# Shaping a nanobody against a DUF982 protein

The target is a DUF982 domain-containing protein from the Rhizobium/Agrobacterium group.

Target sequence: MEEKMHDRRITPSVPWRTPVYVRIGHGASEAINDAHEALHYLNVRWPTERGKKYTLACVTCANAVERRESAEVAREAFIAAAIEALILA

Starting nanobody: AVQLQASGGGFVQPGGSLRLSCAASGFTGSLVSMNWFRQAPGKEREFVSEIFLSTGRTYYADSVKGRFTISRDNSKNTVYLQMNSLRAEDTATYYCAKFVGNLVTLTFSRYWGQGTQVTVSS

Predicted starting complex, target first:
Amino acid sequence: MEEKMHDRRITPSVPWRTPVYVRIGHGASEAINDAHEALHYLNVRWPTERGKKYTLACVTCANAVERRESAEVAREAFIAAAIEALILA
Amino acid sequence: AVQLQASGGGFVQPGGSLRLSCAASGFTGSLVSMNWFRQAPGKEREFVSEIFLSTGRTYYADSVKGRFTISRDNSKNTVYLQMNSLRAEDTATYYCAKFVGNLVTLTFSRYWGQGTQVTVSS
């Protein structure tokens, strides 16, 4: 999956070793490949009910985006949030 | 107090262009991303575009890809939405939003600005 554009101002992201698949509602699952995509999903696409795992995933993915946390730690936090939200595919 | 000020809406012919802007002030904590959403009468608010402020990474709804461009002013907390090749179905109230994380308090907050009306009509 191509997640990078040709704009030289864009800092390359560190892809997760394995995508996380999520599904909201009906239809095909969506692959989430890095902390940017995860945080986009958390900000824009997430269900309305939000627990402790959601908040931790937002903070942890934001840390990973800012290069202050491991990408794989953010992946684990995102998975926990997806389980809490019942959207892990 | 946090303030988001969106502007640049108006009337435009199909095929025309508008540039929206959203100025932010009063934020504390790390600014993570800024977004544009829109809402047409009788429809739910829908995502339009997002920019991650530290990395410049962008996202677009499929309905606007290739026509709209989100950007930011490097010296200010202002984001822009350049809207080209406008269509009647782009008619909506456009809202800017900011998502802010505070890594010390483990909080993640969403702030909304007022809307600006965009009307695409001949």

The site is mostly helical, spanning target H36 to V44 and Y54 to E66, with loop residues such as T11 and D34 alongside. It mixes nonpolar side chains with polar and acidic ones.

Structures and binding effects here are all predicted by computation, and none is measured. Numbering is sequential along each chain, not by an antibody scheme. Residues belong to the nanobody unless marked as the target's. Each variant is made from, and compared with, the parent sequence, meaning the best design so far.

## The three binding loops

Problem: What do S33Q in CDR1, F52M in CDR2 and F99Q in CDR3 do together?

Solution: The variant scores far below the parent sequence. Previously, S33 hydrogen-bonds to target N43, F99 rests against that residue, and F52 covers target H36, L39 and H40. Losing two aromatic rings may matter, but the variant cannot be placed reliably, so its contacts offer no explanation.

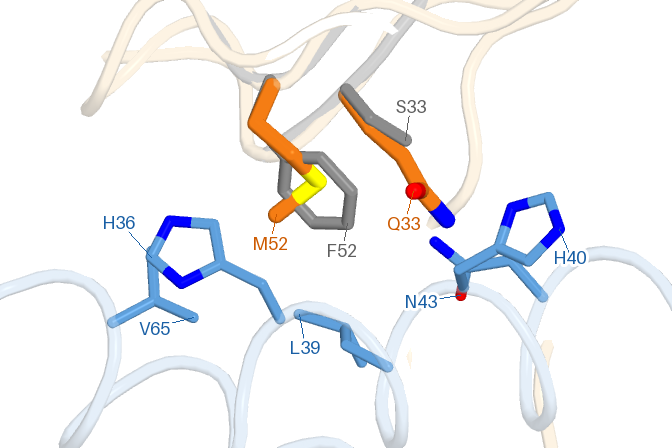
F52M and S33Q are laid onto the parent's pose near target H36, L39 and N43, with old side chains gray, new ones orange and target residues blue. The close-ups each come from a single predicted structure, whose polar contacts are dashed; the text counts only contacts that most of the models share.

Problem: How does S54K in CDR2 fare?

Solution: It scores about level, and the parent sequence stays. Lysine trades serine's hydrogen bond to target E66 for packing against it, near the like charge of target R68. That bond appears dispensable.

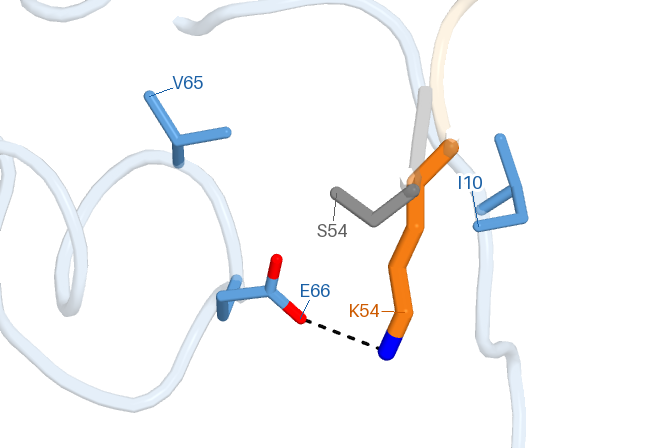
S54K is shown with target I10, V65 and E66.

Problem: What comes of F52Q and T55K in CDR2, with L106T in CDR3?

Solution: This variant underperforms in silico. Q52 hydrogen-bonds to target H36 but loses the ring's packing on target H36 and H40. K55 gives up a hydrogen bond to target H36 and brings positive charge near target R67, while T106 only grazes target V59, where leucine packed. Any of these could contribute.

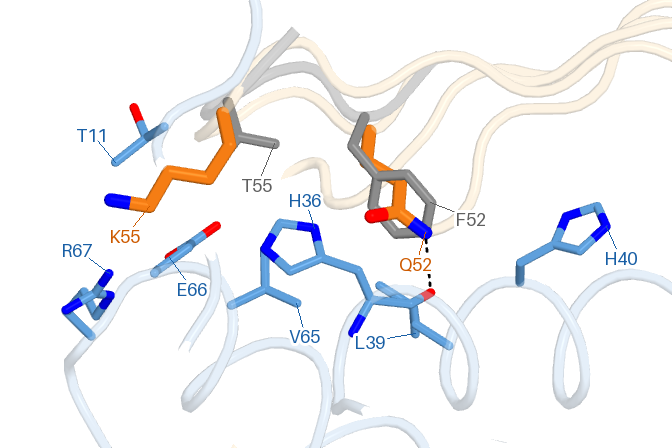
T55K and F52Q are shown with target H36, L39, H40 and R67.

Problem: What if R57Y in CDR2 accompanies R110D in CDR3?

Solution: The result is roughly a tie, and neither swap is kept. Y57 replaces salt bridges to target D34 and E37 with hydrogen bonds to the backbone of target T11 and S13. D110 loses a bond to the backbone of target N43 but removes a positive charge near target R50. Gains and losses may cancel.

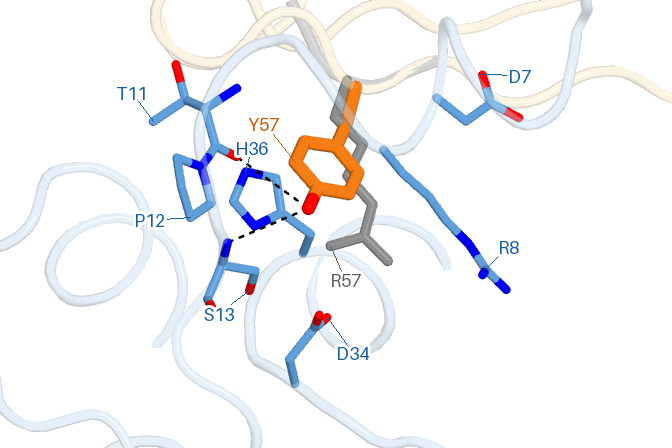
R57Y appears beside target T11, S13, D34 and H36.

Problem: How do S30N and S33I in CDR1 combine with F99W in CDR3?

Solution: The variant scores far above the parent sequence and replaces it. Where phenylalanine packs only against target N43, tryptophan also reaches target L39, L42 and C58. N30 and I33 make glancing contacts, the S33 hydrogen bond disappears, and L31 now meets target A62. The larger ring plausibly fills a mostly nonpolar patch, though the swaps share the credit.

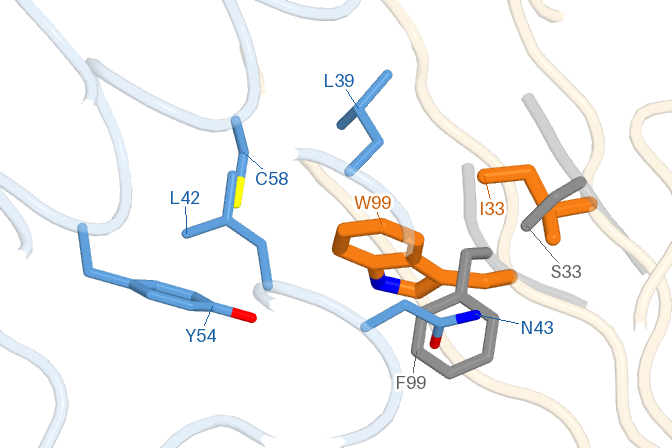
F99W and S33I are shown with target L39, L42, N43 and C58.

## CDR2 and CDR3 along the helices

Problem: What follows from T55S in CDR2 with R110A in CDR3?

Solution: The pair underperforms heavily in silico. In the parent sequence, T55 packs against and hydrogen-bonds to target H36, and R110 bonds to target N43. No dependable pose emerges to explain the drop. The earlier tolerance of R110D casts some suspicion on losing threonine's methyl group.

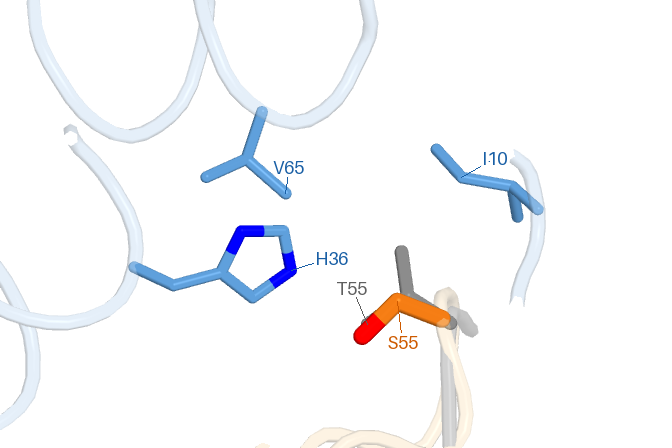
T55S is laid onto the parent's pose near target I10, H36 and V65.

Problem: What does L106K in CDR3 do alone?

Solution: It outperforms the parent sequence in silico and is carried forward. Lysine lies against target V59 just as leucine does, presumably through its hydrocarbon stem. The contacts do not explain the gain.

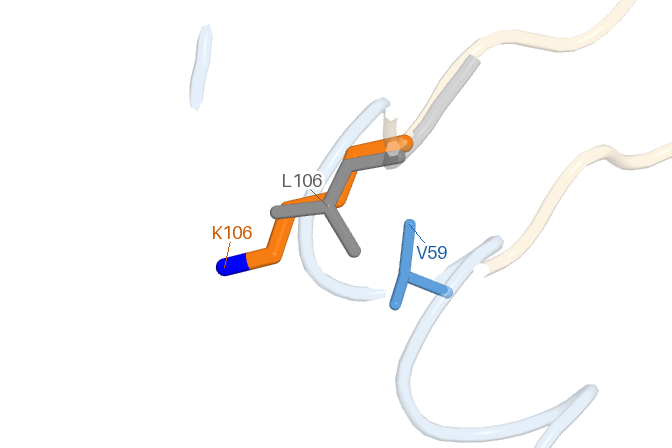
L106K is shown beside target V59.

Problem: How does CDR2 respond to T55L and Y59N?

Solution: This variant scores far below its parent. Beforehand, T55 hydrogen-bonds to target T11 and H36, and Y59 spreads over target H36, E37 and H40. Leucine lacks a hydroxyl and asparagine a ring, which may be the cost, but the new binding geometry is too uncertain to tell.

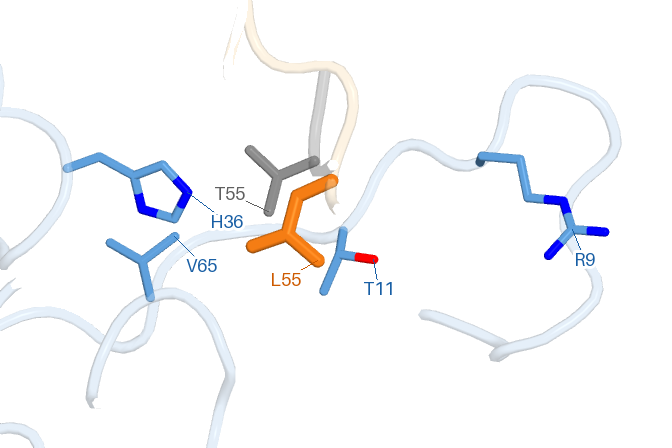
T55L appears with target R9, T11 and H36.

Problem: What happens with G101V and F108V in CDR3?

Solution: Together they score above the parent sequence, and both are kept. Glycine has no stable contact, whereas V101 sits against target C58, V59 and A62. The smaller V108 retains target C58 but releases target V59, and L31 gains target V65. The pair probably covers this nonpolar helix face better.

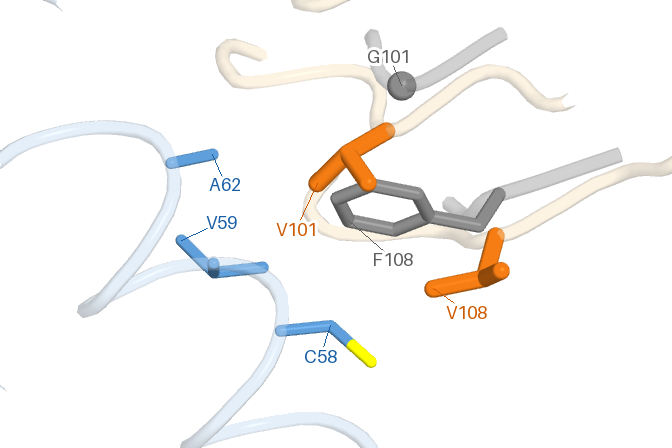
F108V and G101V are shown with target C58, V59 and A62.

Problem: Where do T55E and R57K in CDR2, plus V101I in CDR3, leave the design?

Solution: It scores below its parent. E55 keeps a hydrogen bond to target H36 but loses threonine's packing, K57 drops the salt bridges to target D34 and E37, and S54 loses its bond to target E66. I101 touches the same residues as valine, so the cost may lie in CDR2.

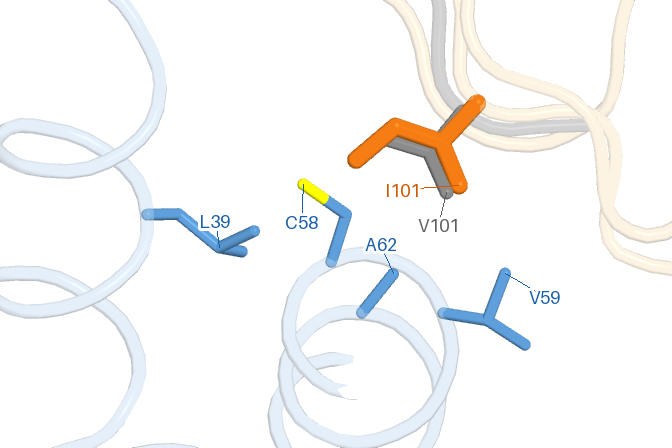
V101I appears with target L39, C58, V59 and A62.

## The surface around target L39

Problem: What is the effect of F52S and T55D in CDR2 with W99M in CDR3?

Solution: The variant underperforms by a wide margin in silico. S52 no longer reaches target H36 or L39, and D55 bonds to target H36 without threonine's packing. Of tryptophan's partners, M99 keeps only target N43. Thinner packing in both loops is a likely cause.

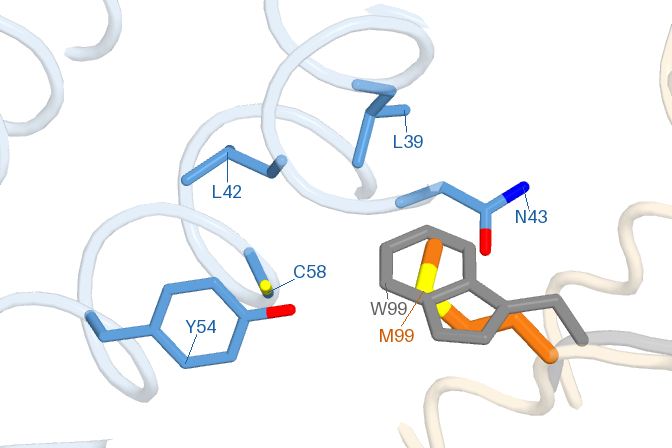
W99M is shown with target L39, L42, N43 and C58.

Problem: How about G56R in CDR2 with W99V in CDR3?

Solution: This pair scores below the parent sequence. R56 merely brushes target I10, where glycine makes no lasting contact. V99 loses target L39, L42 and C58, and V101 also lets go of target C58, suggesting an underfilled patch.

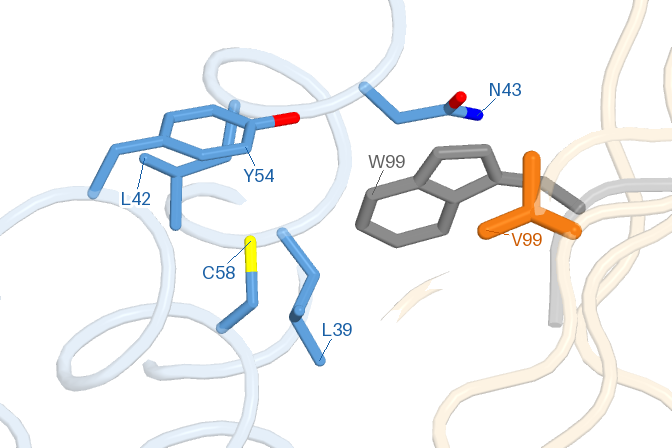
W99V appears with target L39, L42, N43 and C58.

Problem: What do L31S and I33S do in CDR1?

Solution: They underperform in silico. S31 gives up leucine's contacts with target L39, A62 and V65, while position 33 touches the target only lightly either way. Leucine looks like the larger loss, although it is not tested separately.

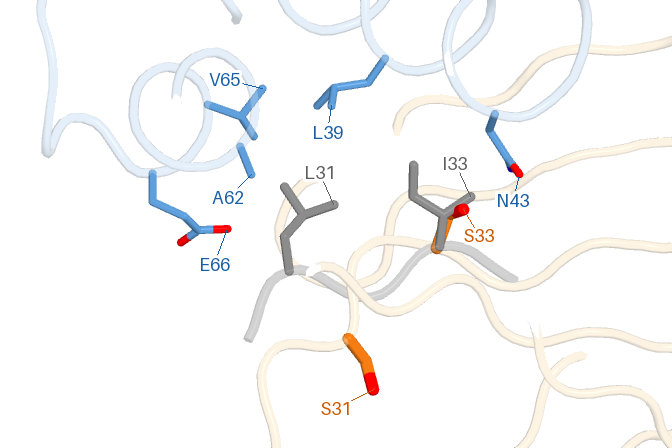
L31S and I33S are shown with target L39, N43, A62 and V65.

Problem: How does L31R in CDR1 fare alongside F52S in CDR2?

Solution: The combination scores below its parent. R31 keeps target A62 and forms a salt bridge with target E66, but neither new residue covers target L39. S52 also leaves target H36, T55 loses its hydrogen bond, and R57 loses its salt bridges. The new charge pair apparently cannot compensate.

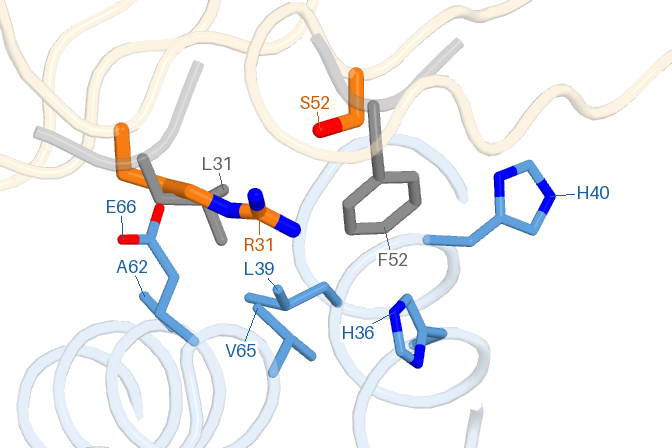
L31R and F52S appear with target H36, L39, A62 and E66.

## The helix from target H36 to N43

Problem: What does R57K in CDR2 do by itself?

Solution: It scores about the same, so arginine stays. Lysine still leans on target H36 but forms no salt bridge to target D34 or E37. Those bridges seem to add little, which points to T55E or V101I in the earlier combination.

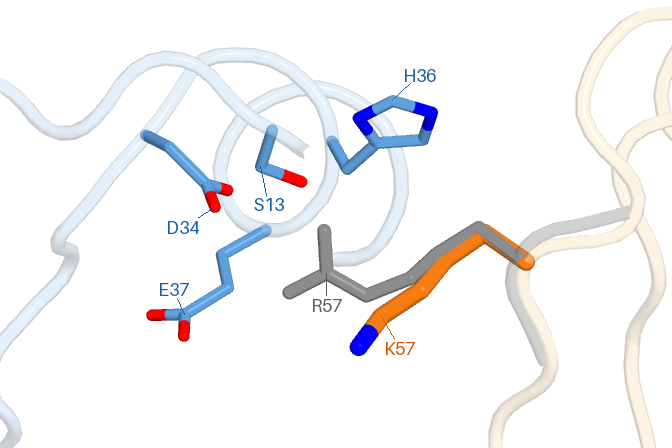
R57K is shown with target D34, H36 and E37.

Problem: And W99V in CDR3 by itself?

Solution: The swap underperforms in silico. Valine only skims target N43 and abandons tryptophan's other partners, and V101 again loses target C58. This isolates the value of W99, which probably comes from the reach of its broad ring.

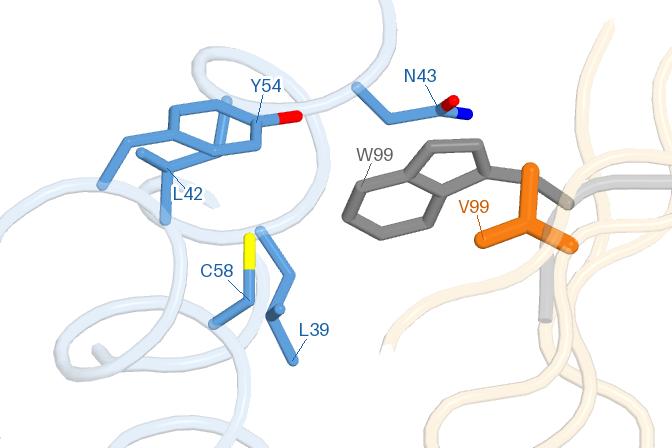
W99V is shown among target L39, L42, N43, Y54 and C58.

Problem: What results from R57N and Y59L in CDR2 with K106I in CDR3?

Solution: The variant scores below the parent sequence. N57 exchanges the salt bridges for a hydrogen bond to target H36, and I106 still meets target V59. L59 keeps target H40 but loses target H36 and E37. Both the missing ring and the removal of the favorable K106 may contribute.

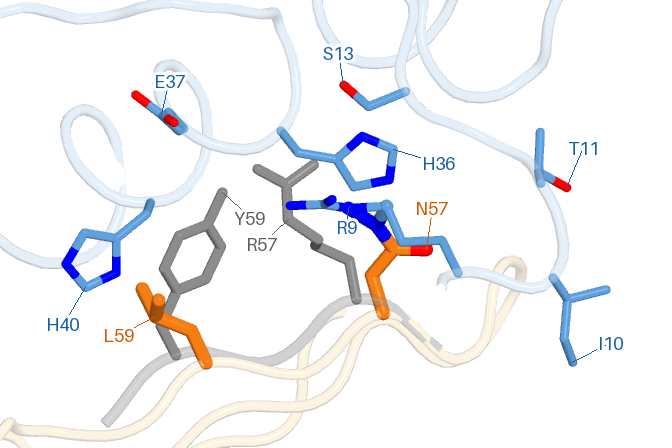
R57N and Y59L appear with target R9, H36, E37 and H40.

Problem: How does Y59F in CDR2 compare?

Solution: It roughly matches its parent in silico and is not adopted. Phenylalanine preserves the packing on target H36, E37 and H40 without the hydrogen bond to the backbone of target E37. The ring seems to matter more than the hydroxyl.

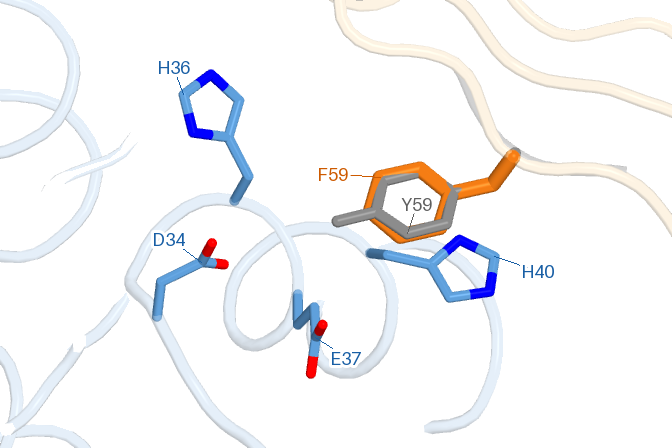
Y59F is shown with target H36, E37 and H40.

## The whole interface

The best design carries S30N, S33I, F99W, G101V, L106K and F108V. It scores far above the start, and its interface is predicted with confidence.

Best sequence: AVQLQASGGGFVQPGGSLRLSCAASGFTGNLVIMNWFRQAPGKEREFVSEIFLSTGRTYYADSVKGRFTISRDNSKNTVYLQMNSLRAEDTATYYCAKWVVNLVTKTVSRYWGQGTQVTVSS

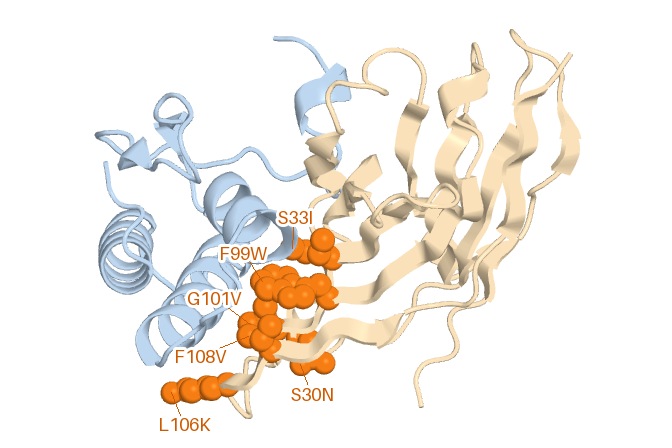
The whole complex is shown with the target pale blue, the nanobody pale orange and side chains that differ from the start as orange spheres.

The predictions favor broad nonpolar coverage of target L39, L42, C58, V59, A62 and V65. Tryptophan at binder position 99 has the most direct support, while L31 and the valines at 101 and 108 are supported by combined swaps. Lysine is preferred to leucine at 106, for reasons the contacts leave open.

Around target H36 and H40, the favored binder has aromatic rings at 52 and 59 and threonine at 55. Every variant giving up one of these scores lower, though always with other swaps present. E50 and R110 supply modelled hydrogen bonds to target N43, but E50 is never varied, and positions 54, 57 and 110 each tolerate some change.

For predicted binding, avoid shrinking W99, replacing L31 or F52 with polar side chains, or sacrificing packing to gain a salt bridge.